A minibinder against a SnoaL-like domain-containing protein: a worked example in interface design

The target is a SnoaL-like domain-containing protein from leotiomyceta.

Target sequence: MGSAHPPKEDSIVAFEQVLPELKKTLVHLRHDYNKHEPEYFAAVENLSDHDLVGFSADNFESVRAATSAYGIHLFGKLRIPAMSDPSGPAYVHFRIFIGGGDEPPKLHCIHTEERDDPSGGKTYKAIFTKDDELEWFDT

Starting binder, the first reference: SPSLRRRLRHRTHLSRRARRLLRRFLRLSRRIRQGNGTPSDERERRRVERQIFALFGDDDDAAAAAAAQ

Predicted starting complex, target first:
Amino acid sequence: MGSAHPPKEDSIVAFEQVLPELKKTLVHLRHDYNKHEPEYFAAVENLSDHDLVGFSADNFESVRAATSAYGIHLFGKLRIPAMSDPSGPAYVHFRIFIGGGDEPPKLHCIHTEERDDPSGGKTYKAIFTKDDELEWFDT
Amino acid sequence: SPSLRRRLRHRTHLSRRARRLLRRFLRLSRRIRQGNGTPSDERERRRVERQIFALFGDDDDAAAAAAAQ
């Protein structure tokens, strides 16, 4: 994986191509997770769907790139403008796949994280803070 | 910049260079995976990969330029 940096032109174009699907997917994920696993989206439980997805390419703050035998993978960090605490949860991590010169970029996933807590138990989140680094994720 | 991002909203495709580099990267990767790759093909794939990272990836080129000043 490359280092994290502000997106360049082609990454912004890829983001714009997946943006409608990204907004739709985020709304559906919150809805589905809130049925049985509401911890993942607890940080945004009070946002309307409109405010949840009120972002644009201006909020695409950071990206890391990787290559595989099948194409290019972009891991992105995206700010939700409605979340006002600069040190609190406000960010979505997402992944784009670019599989060919003629195929459009595709949204691979929006990251949902389960992590073991050093104090015992687990943490569950889909909304990250500014200080949470982009890492490789499959889901 | 906000002005650049506004102009990019209307583009429907990656840059011509990004598309060309990706096609070449995938062709070379297929040749190598199928056992038809030469050492020259492997060097070319790494060269193409660096150029892909210049378009999508990190600031290695910016860091190199800053060090040359």
């Amino acid at each position: 994986m490359g280092s994290a940096h502000p997106p360049k032109e082609d990454s912004i174009v890829a983001f714009e191509q997946v943006l409608p699907e990204l907004k739709k997917t985020l709304v559906h994920l919150r809805h589905d997770y809130n049925k049985h696993e509401p911890e993942y989206f607890a940080a945004v439980e009070n946002l309307s769907d409109h405010d949840l997805v009120g972002f644009s390419a201006d909020n695409f703050e950071s990206v890391r790139a990787a290559t595989s035998a099948y194409g290019i993978h972009l891991f992105g960090k995206l700010r939700i403008p409605a979340m006002s605490d600069p040190s609190g949860p406000a960010y979505v991590h997402f992944r784009i796949f670019i599989g060919g010169g003629d195929e459009p970029p595709k949204l691979h996933c929006i990251h949902t994280e389960e992590r073991d807590d050093p104090s015992g138990g687990k943490t569950y989140k889909a909304i990250f803070t500014k200080d949470d680094e982009l890492e490789w994720f499959d889901t | 910049s906000p002005s650049l991002r506004r102009r990019l909203r209307h583009r429907t495709h990656l840059s011509r260079r990004a598309r060309r580099l990706l096609r070449r990267f995938l062709r070379l990767s297929r040749r190598i995976r199928q056992g038809n790759g030469t050492p020259s093909d492997e060097r070319e794939r790494r060269r193409v990969e660096r150029q892909i990272f210049a378009l999508f990836g990190d600031d290695d080129d910016a860091a190199a330029a800053a060090a040359a000043q």

Everything reported here, structures and outcomes alike, was computed from a model's scoring of the interface; nothing was measured.

1. The first candidate carried R11K + L14D + L55E + D58E. Basically, the set was predicted to push binding downward, so the reference stayed as it was. In the reference, R11 formed a salt bridge with the target's D10, and L14 packed on D10, V13, A14 and I98. K11 and D14 kept no steady contact. E58 gained a hydrogen bond to the backbone of S3, but E55 sat near D10. A plausible reason is charge: two new acids, D14 and E55, were placed where the target offers an acid and nonpolar side chains. The four effects cannot be separated.

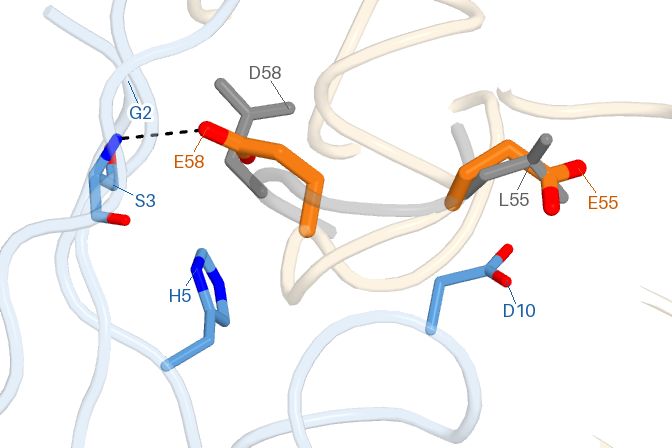
In this close-up of L55E and D58E, the old side chains are gray, the new ones orange, and the target's G2, S3, H5 and D10 blue. In every panel, a dashed line is a polar contact in that particular model; the description keeps to bonds found in a majority of the models.

2. The second candidate made one substitution in the binder's first loop, S15A. Summed up in a word, its predicted binding was worse, and S15 was retained. S15 had hydrogen-bonded to the target's D10 through both its backbone and its side chain; A15 made no steady contact. Alanine has no hydroxyl, so the side-chain bond could not form, which probably contributed. R5 also lost its contacts with I12, A57 and F60, while R23 gained some with G100.

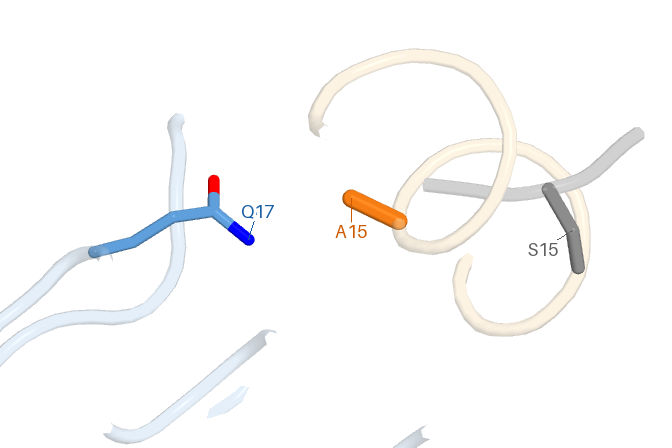
S15A, with the old binder laid onto the new pose and the target's Q17 drawn.

3. Next came A18L, on the binder's first helix. With it installed, the model expected an equivalent binder, and A18 stayed in the reference. A18 had only grazed the target's D10, whereas L18 packed on D10 and I72. Leucine's larger nonpolar side chain suits I72, but backbone hydrogen bonds from R11, A54 and F56 to the target disappeared, which may have offset the gain.

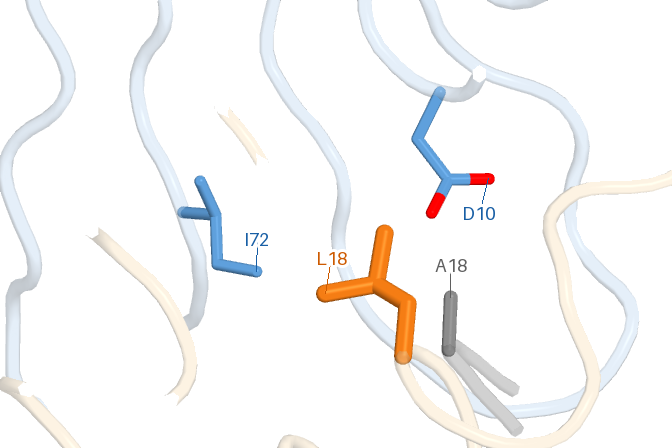
A18L beside the target's D10 and I72.

4. The fourth candidate was D59E, in the loop after the second helix. Basically, this was predicted to push binding downward, and D59 was kept. D59 had formed a salt bridge with the target's K8; E59 reached no steady contact, and F56 lost its backbone hydrogen bond to H5. Both side chains are acidic, so the likelier culprit is glutamate's extra length rather than its charge.

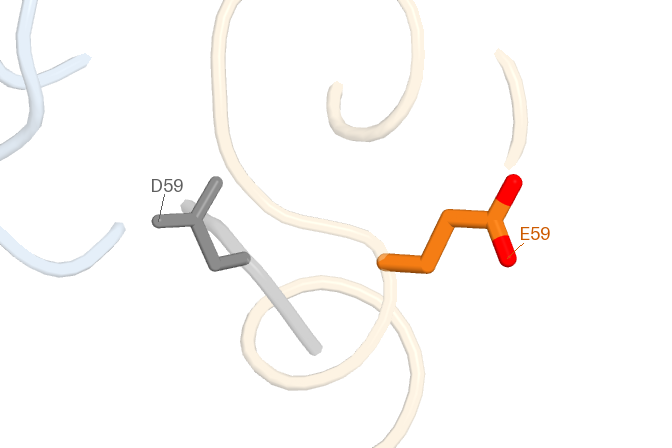
D59E, with the old binder laid onto the new pose and no target residue close enough to be drawn.

5. This candidate combined T12V + R19K + E49H + I52Y. In a word, the predicted result was worse, and none of the four was carried forward. Most local contacts survived: H49 still packed on and hydrogen-bonded to the target's T67, Y52 still packed on I72, and V12 gained a backbone hydrogen bond to Q17. K19, however, touched G101 less than R19 had, and L22 no longer packed on I72. That lost nonpolar packing may have mattered, but the contacts do not show which substitution was responsible.

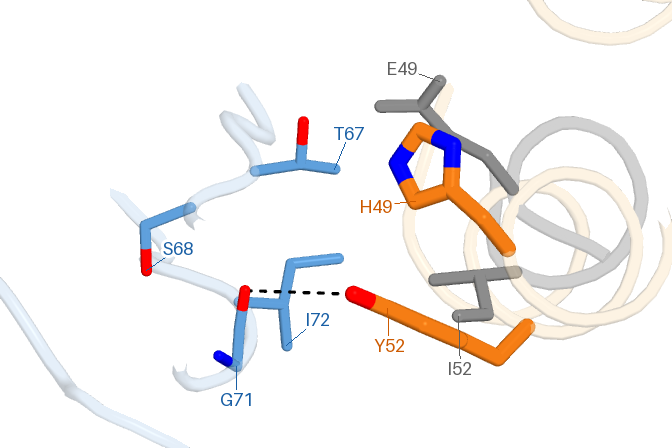
E49H and I52Y near the target's T67, S68, G71 and I72.

6. The sixth candidate carried R9K + S29M + R33Y + F56Q. With these installed, the binder was predicted to prove far inferior, and the reference stood. The model found no reliable placement for it, so its new contacts cannot be read. In the reference, F56 on the second helix packed on the target's D10, I72, L74 and I98. Exchanging that aromatic ring for a polar glutamine amid largely nonpolar neighbors is a likely cost, though the other three changes cannot be cleared.

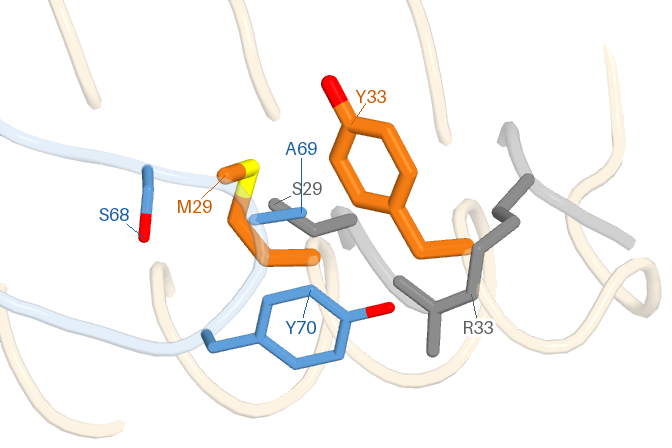
S29M and R33Y, with the variant laid onto the earlier design's pose and the target's S68, A69 and Y70 drawn.

7. The seventh candidate tested S29V alone, late in the first helix. Basically, it was predicted to push binding nowhere, and S29 remained. S29 had only brushed the target's A69; V29 packed on it, as did the neighboring R33. Valine is nonpolar and matches alanine, yet this small added contact apparently counted for little.

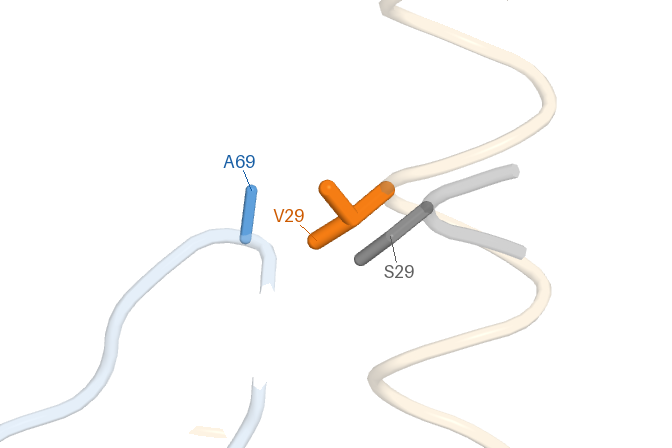
S29V against the target's A69.

8. Position 18 returned with A18R. If one word had to sum up the prediction, it would be worse, and by a large margin; A18 stayed. R18 packed on the target's I98, while R5 lost its contacts with I12, A57 and F60. Since the bulky L18 had been tolerated, size alone is a poor explanation. The likelier problem is a positive charge set against nonpolar isoleucine.

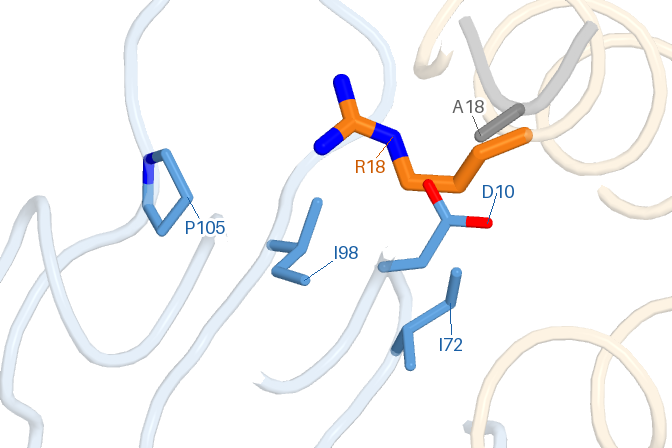
A18R among the target's D10, I72, I98 and P105.

9. The ninth candidate was G57T, near the end of the second helix. With it installed, the binder was predicted to prove superior, and T57 entered the reference. G57 had only skimmed the target's H5, K8 and A65, whereas T57 packed on V63. Threonine's methyl group plausibly suits valine. Nearby, F56 gained backbone hydrogen bonds with K8 and S11, while D59 lost its salt bridge with K8, so that bridge was not indispensable.

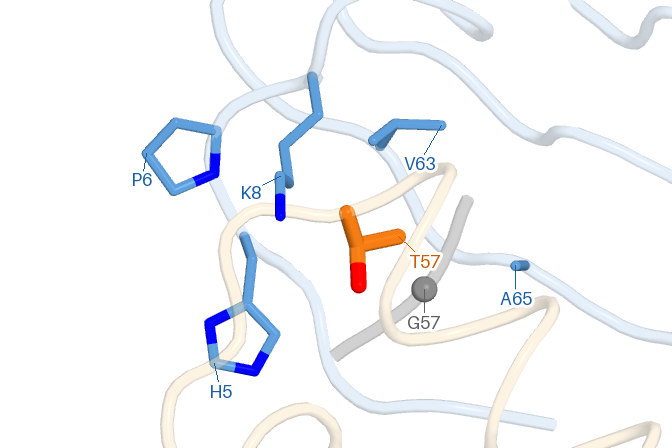
G57T near the target's H5, P6, K8, V63 and A65.

10. On that new reference, the tenth candidate added L4P + F25Y + S29D + D58G. Basically, the set was predicted to push binding upward, and all four were carried forward. Y25 kept F25's packing on the target's T67 and added a hydrogen bond to it, which a tyrosine hydroxyl makes possible. R19 also gained contacts with G101 and D102. Elsewhere contacts thinned: D29 and G58 touched the target less than S29 and D58 had, and position 4 made no steady contact before or after. The hydroxyl is a reasonable part of the explanation, but no single substitution can claim the gain.

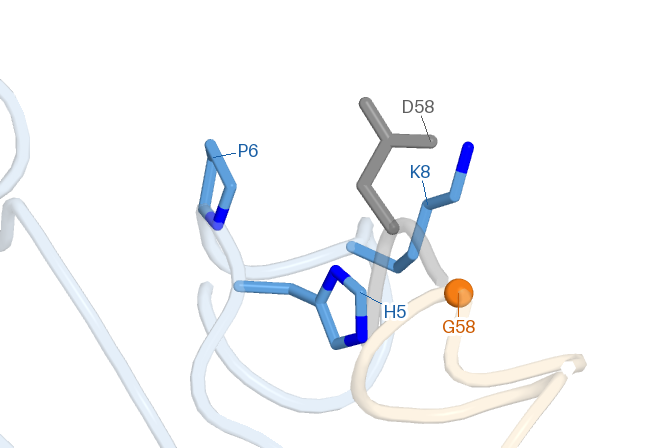
D58G near the target's H5, P6 and K8.

11. The next candidate was L55I, on the second helix. In a word, its predicted effect was neutral, and L55 was kept. Both residues only skirted the target's K8 and D10. Leucine and isoleucine are nonpolar and equal in size, so a similar result is unsurprising.

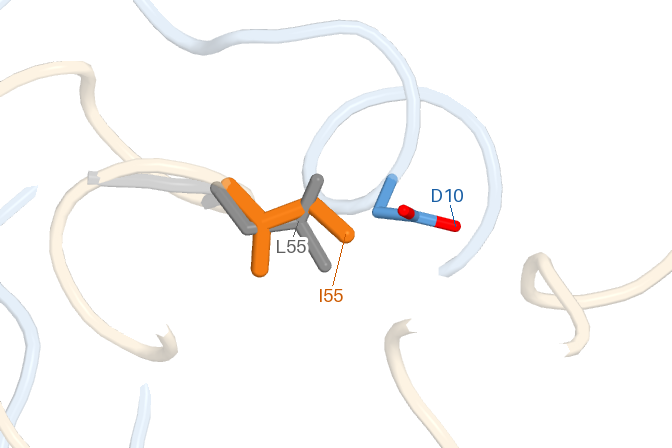
L55I near the target's D10.

12. Four substitutions followed together: L8R + L22Y + R23T + D59Q. With them installed, the binder was predicted to prove inferior, and the reference held. Y22 gained hydrogen bonds to the backbone of the target's S68, A69 and G71 but gave up L22's packing on I98 and G99. Q59 still hydrogen-bonded to S3, and position 8 touched nothing steadily in either version. T23 lost R23's slight contact with G100, and R11 lost its salt bridges with E9 and D10. Trading nonpolar leucine for a more polar tyrosine beside I98 may have cost more than it returned, but the set does not isolate it.

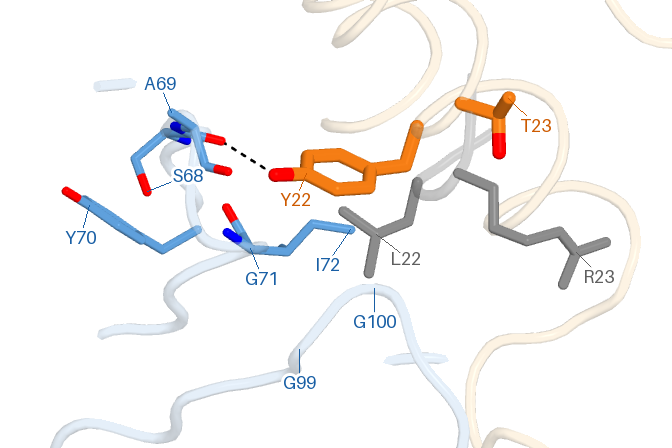
L22Y and R23T among the target's S68, A69, Y70, G71, I72, G99 and G100.

13. The thirteenth candidate was H13Y, in the first loop. Basically, it was predicted to push binding nowhere, and H13 stayed. Both side chains only grazed the target's V13 and Q17. R19 lost its contacts with G101, D102 and E103, yet the prediction barely moved; the contacts do not explain why.

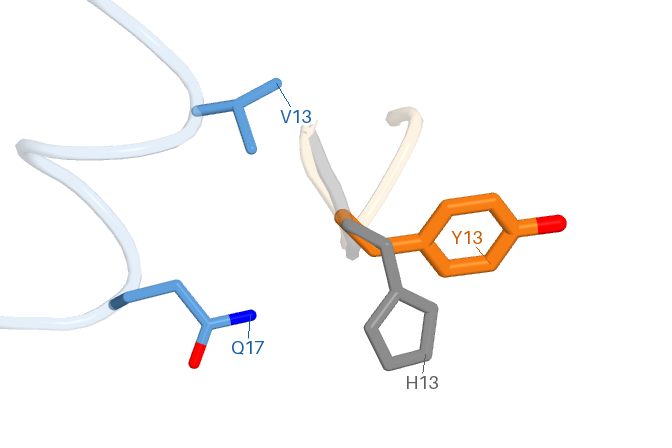
H13Y near the target's V13 and Q17.

14. This candidate combined S15H + R19M + Y25F + F53Y. Its prediction, in a word, was worse, and none was adopted. H15 kept both hydrogen bonds to the target's D10 and packed on E9, and Y53 added a hydrogen bond to the backbone of T67. Against that, F25 lost Y25's hydrogen bond to T67, and M19 lost R19's bonds to the backbone of G99, G101 and E103. Losing these polar partners plausibly outweighed the additions, though their shares are unknown.

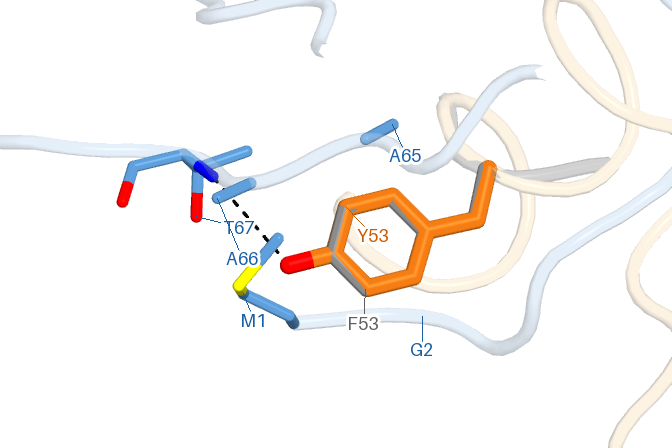
F53Y near the target's M1, G2, A65, A66 and T67.

15. The fifteenth candidate was R11Q, alone. With it installed, the model expected an equivalent binder, and R11 was retained. R11 had packed on the target's E9 and V13 and bridged to E9 and D10. Q11 kept the packing and hydrogen-bonded to D10. An uncharged polar side chain can evidently stand in for the charge in this model.

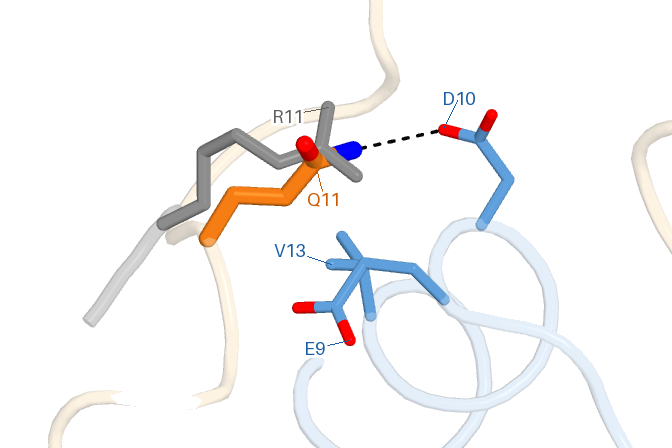
R11Q beside the target's E9, D10 and V13.

16. Next came S15K + D29M + E49L + D59L. Basically, the combination was predicted to push binding sharply downward, and the reference was unchanged. No trustworthy pose emerged, so only the old contacts are informative. S15 had hydrogen-bonded to the target's D10, E49 to T67, and D59 to the backbone of S3. Leucine's side chain cannot hydrogen-bond, so positions 49 and 59 both lost that ability, a probable but unproven cause.

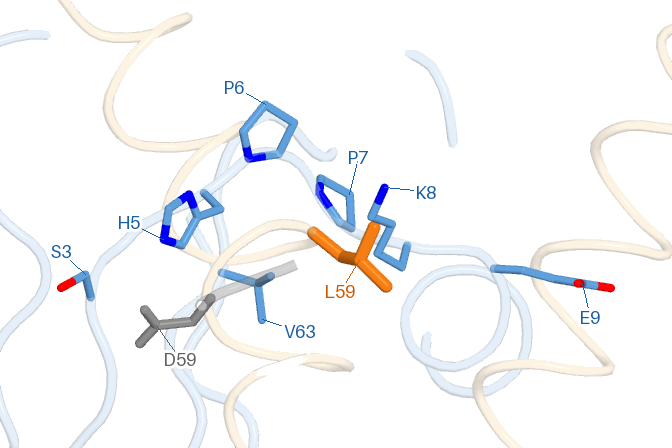
D59L, with the variant laid onto the earlier design's pose and the target's S3, H5, P6, P7, K8, E9 and V63 drawn.

17. The seventeenth candidate carried R9H + T12I + T57F + D59L. In a word, it was predicted to be worse, again by a wide margin, and was set aside. F57 packed on the same target residues as T57: H5, V63, R64 and A65. I12 kept its backbone hydrogen bond to Q17. L59, however, lost the bond to S3, while I52 and F53 lost packing on I72, G2 and A66. Phenylalanine's bulk may have disturbed its surroundings, but L59 is an equally reasonable suspect.

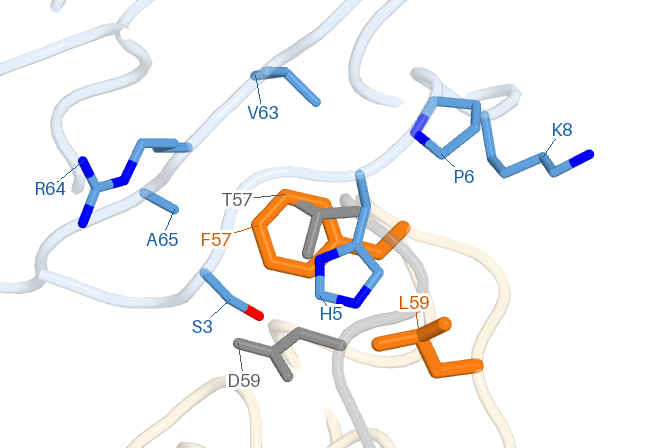
T57F and D59L near the target's S3, H5, P6, K8, V63, R64 and A65.

18. The last candidate was L8A, in the first loop. With it installed, the binder was predicted to prove equivalent, and L8 stayed. Neither side chain made steady contact with the target, which fits the result.

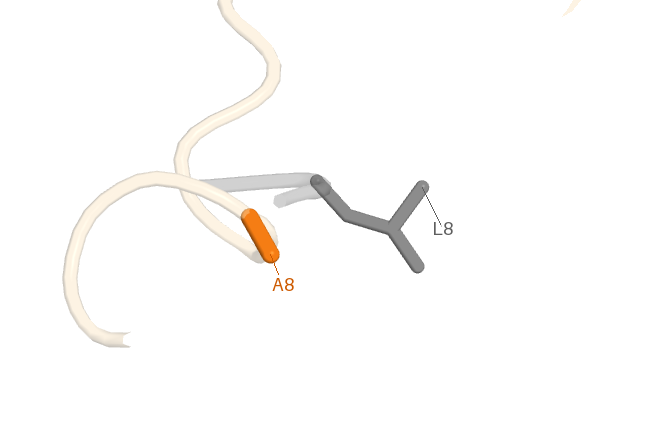
L8A, with the old binder laid onto the new pose and no target residue close enough to be drawn.

The overall best was therefore the reference set by the tenth candidate, carrying L4P, F25Y, S29D, G57T and D58G. It was predicted to be far better than the starting binder.

Final binder: SPSPRRRLRHRTHLSRRARRLLRRYLRLDRRIRQGNGTPSDERERRRVERQIFALFTGDDDAAAAAAAQ

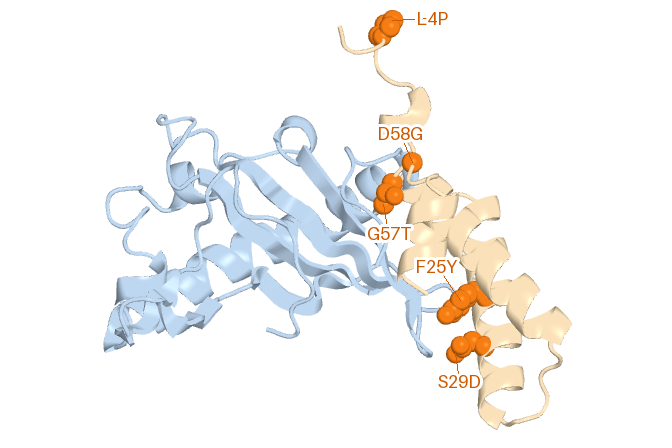
The whole final complex, with the target pale blue, the binder pale orange, and the side chains that differ from the start shown as orange spheres.

The predictions favor a binder that reads this target as a nonpolar patch with polar edges. At the center, F56 and L22 pack on I72 and I98, with L14 also against I98; large nonpolar side chains seem to belong there, though F56Q, L22Y and L14D were tried only in company. Position 18 tolerates alanine or leucine but not arginine. Position 57 favors threonine over glycine, while phenylalanine there remains doubtful.

At the edges, hydrogen bonding matters more. Serine at 15 is favored over alanine beside D10. Position 11 accepts arginine or glutamine. Tyrosine at 25 and glutamate at 49 both hydrogen-bond to T67 and look worth keeping, although neither was tested alone. Aspartate at 59 is favored over glutamate, and leucine appeared there only in sets that fared far worse. Positions 8, 13 and 55 have some freedom, since a single mild change at each made little difference. The things to avoid are a charge against the nonpolar patch, a new acid near D10, and the loss of polar groups that already have partners.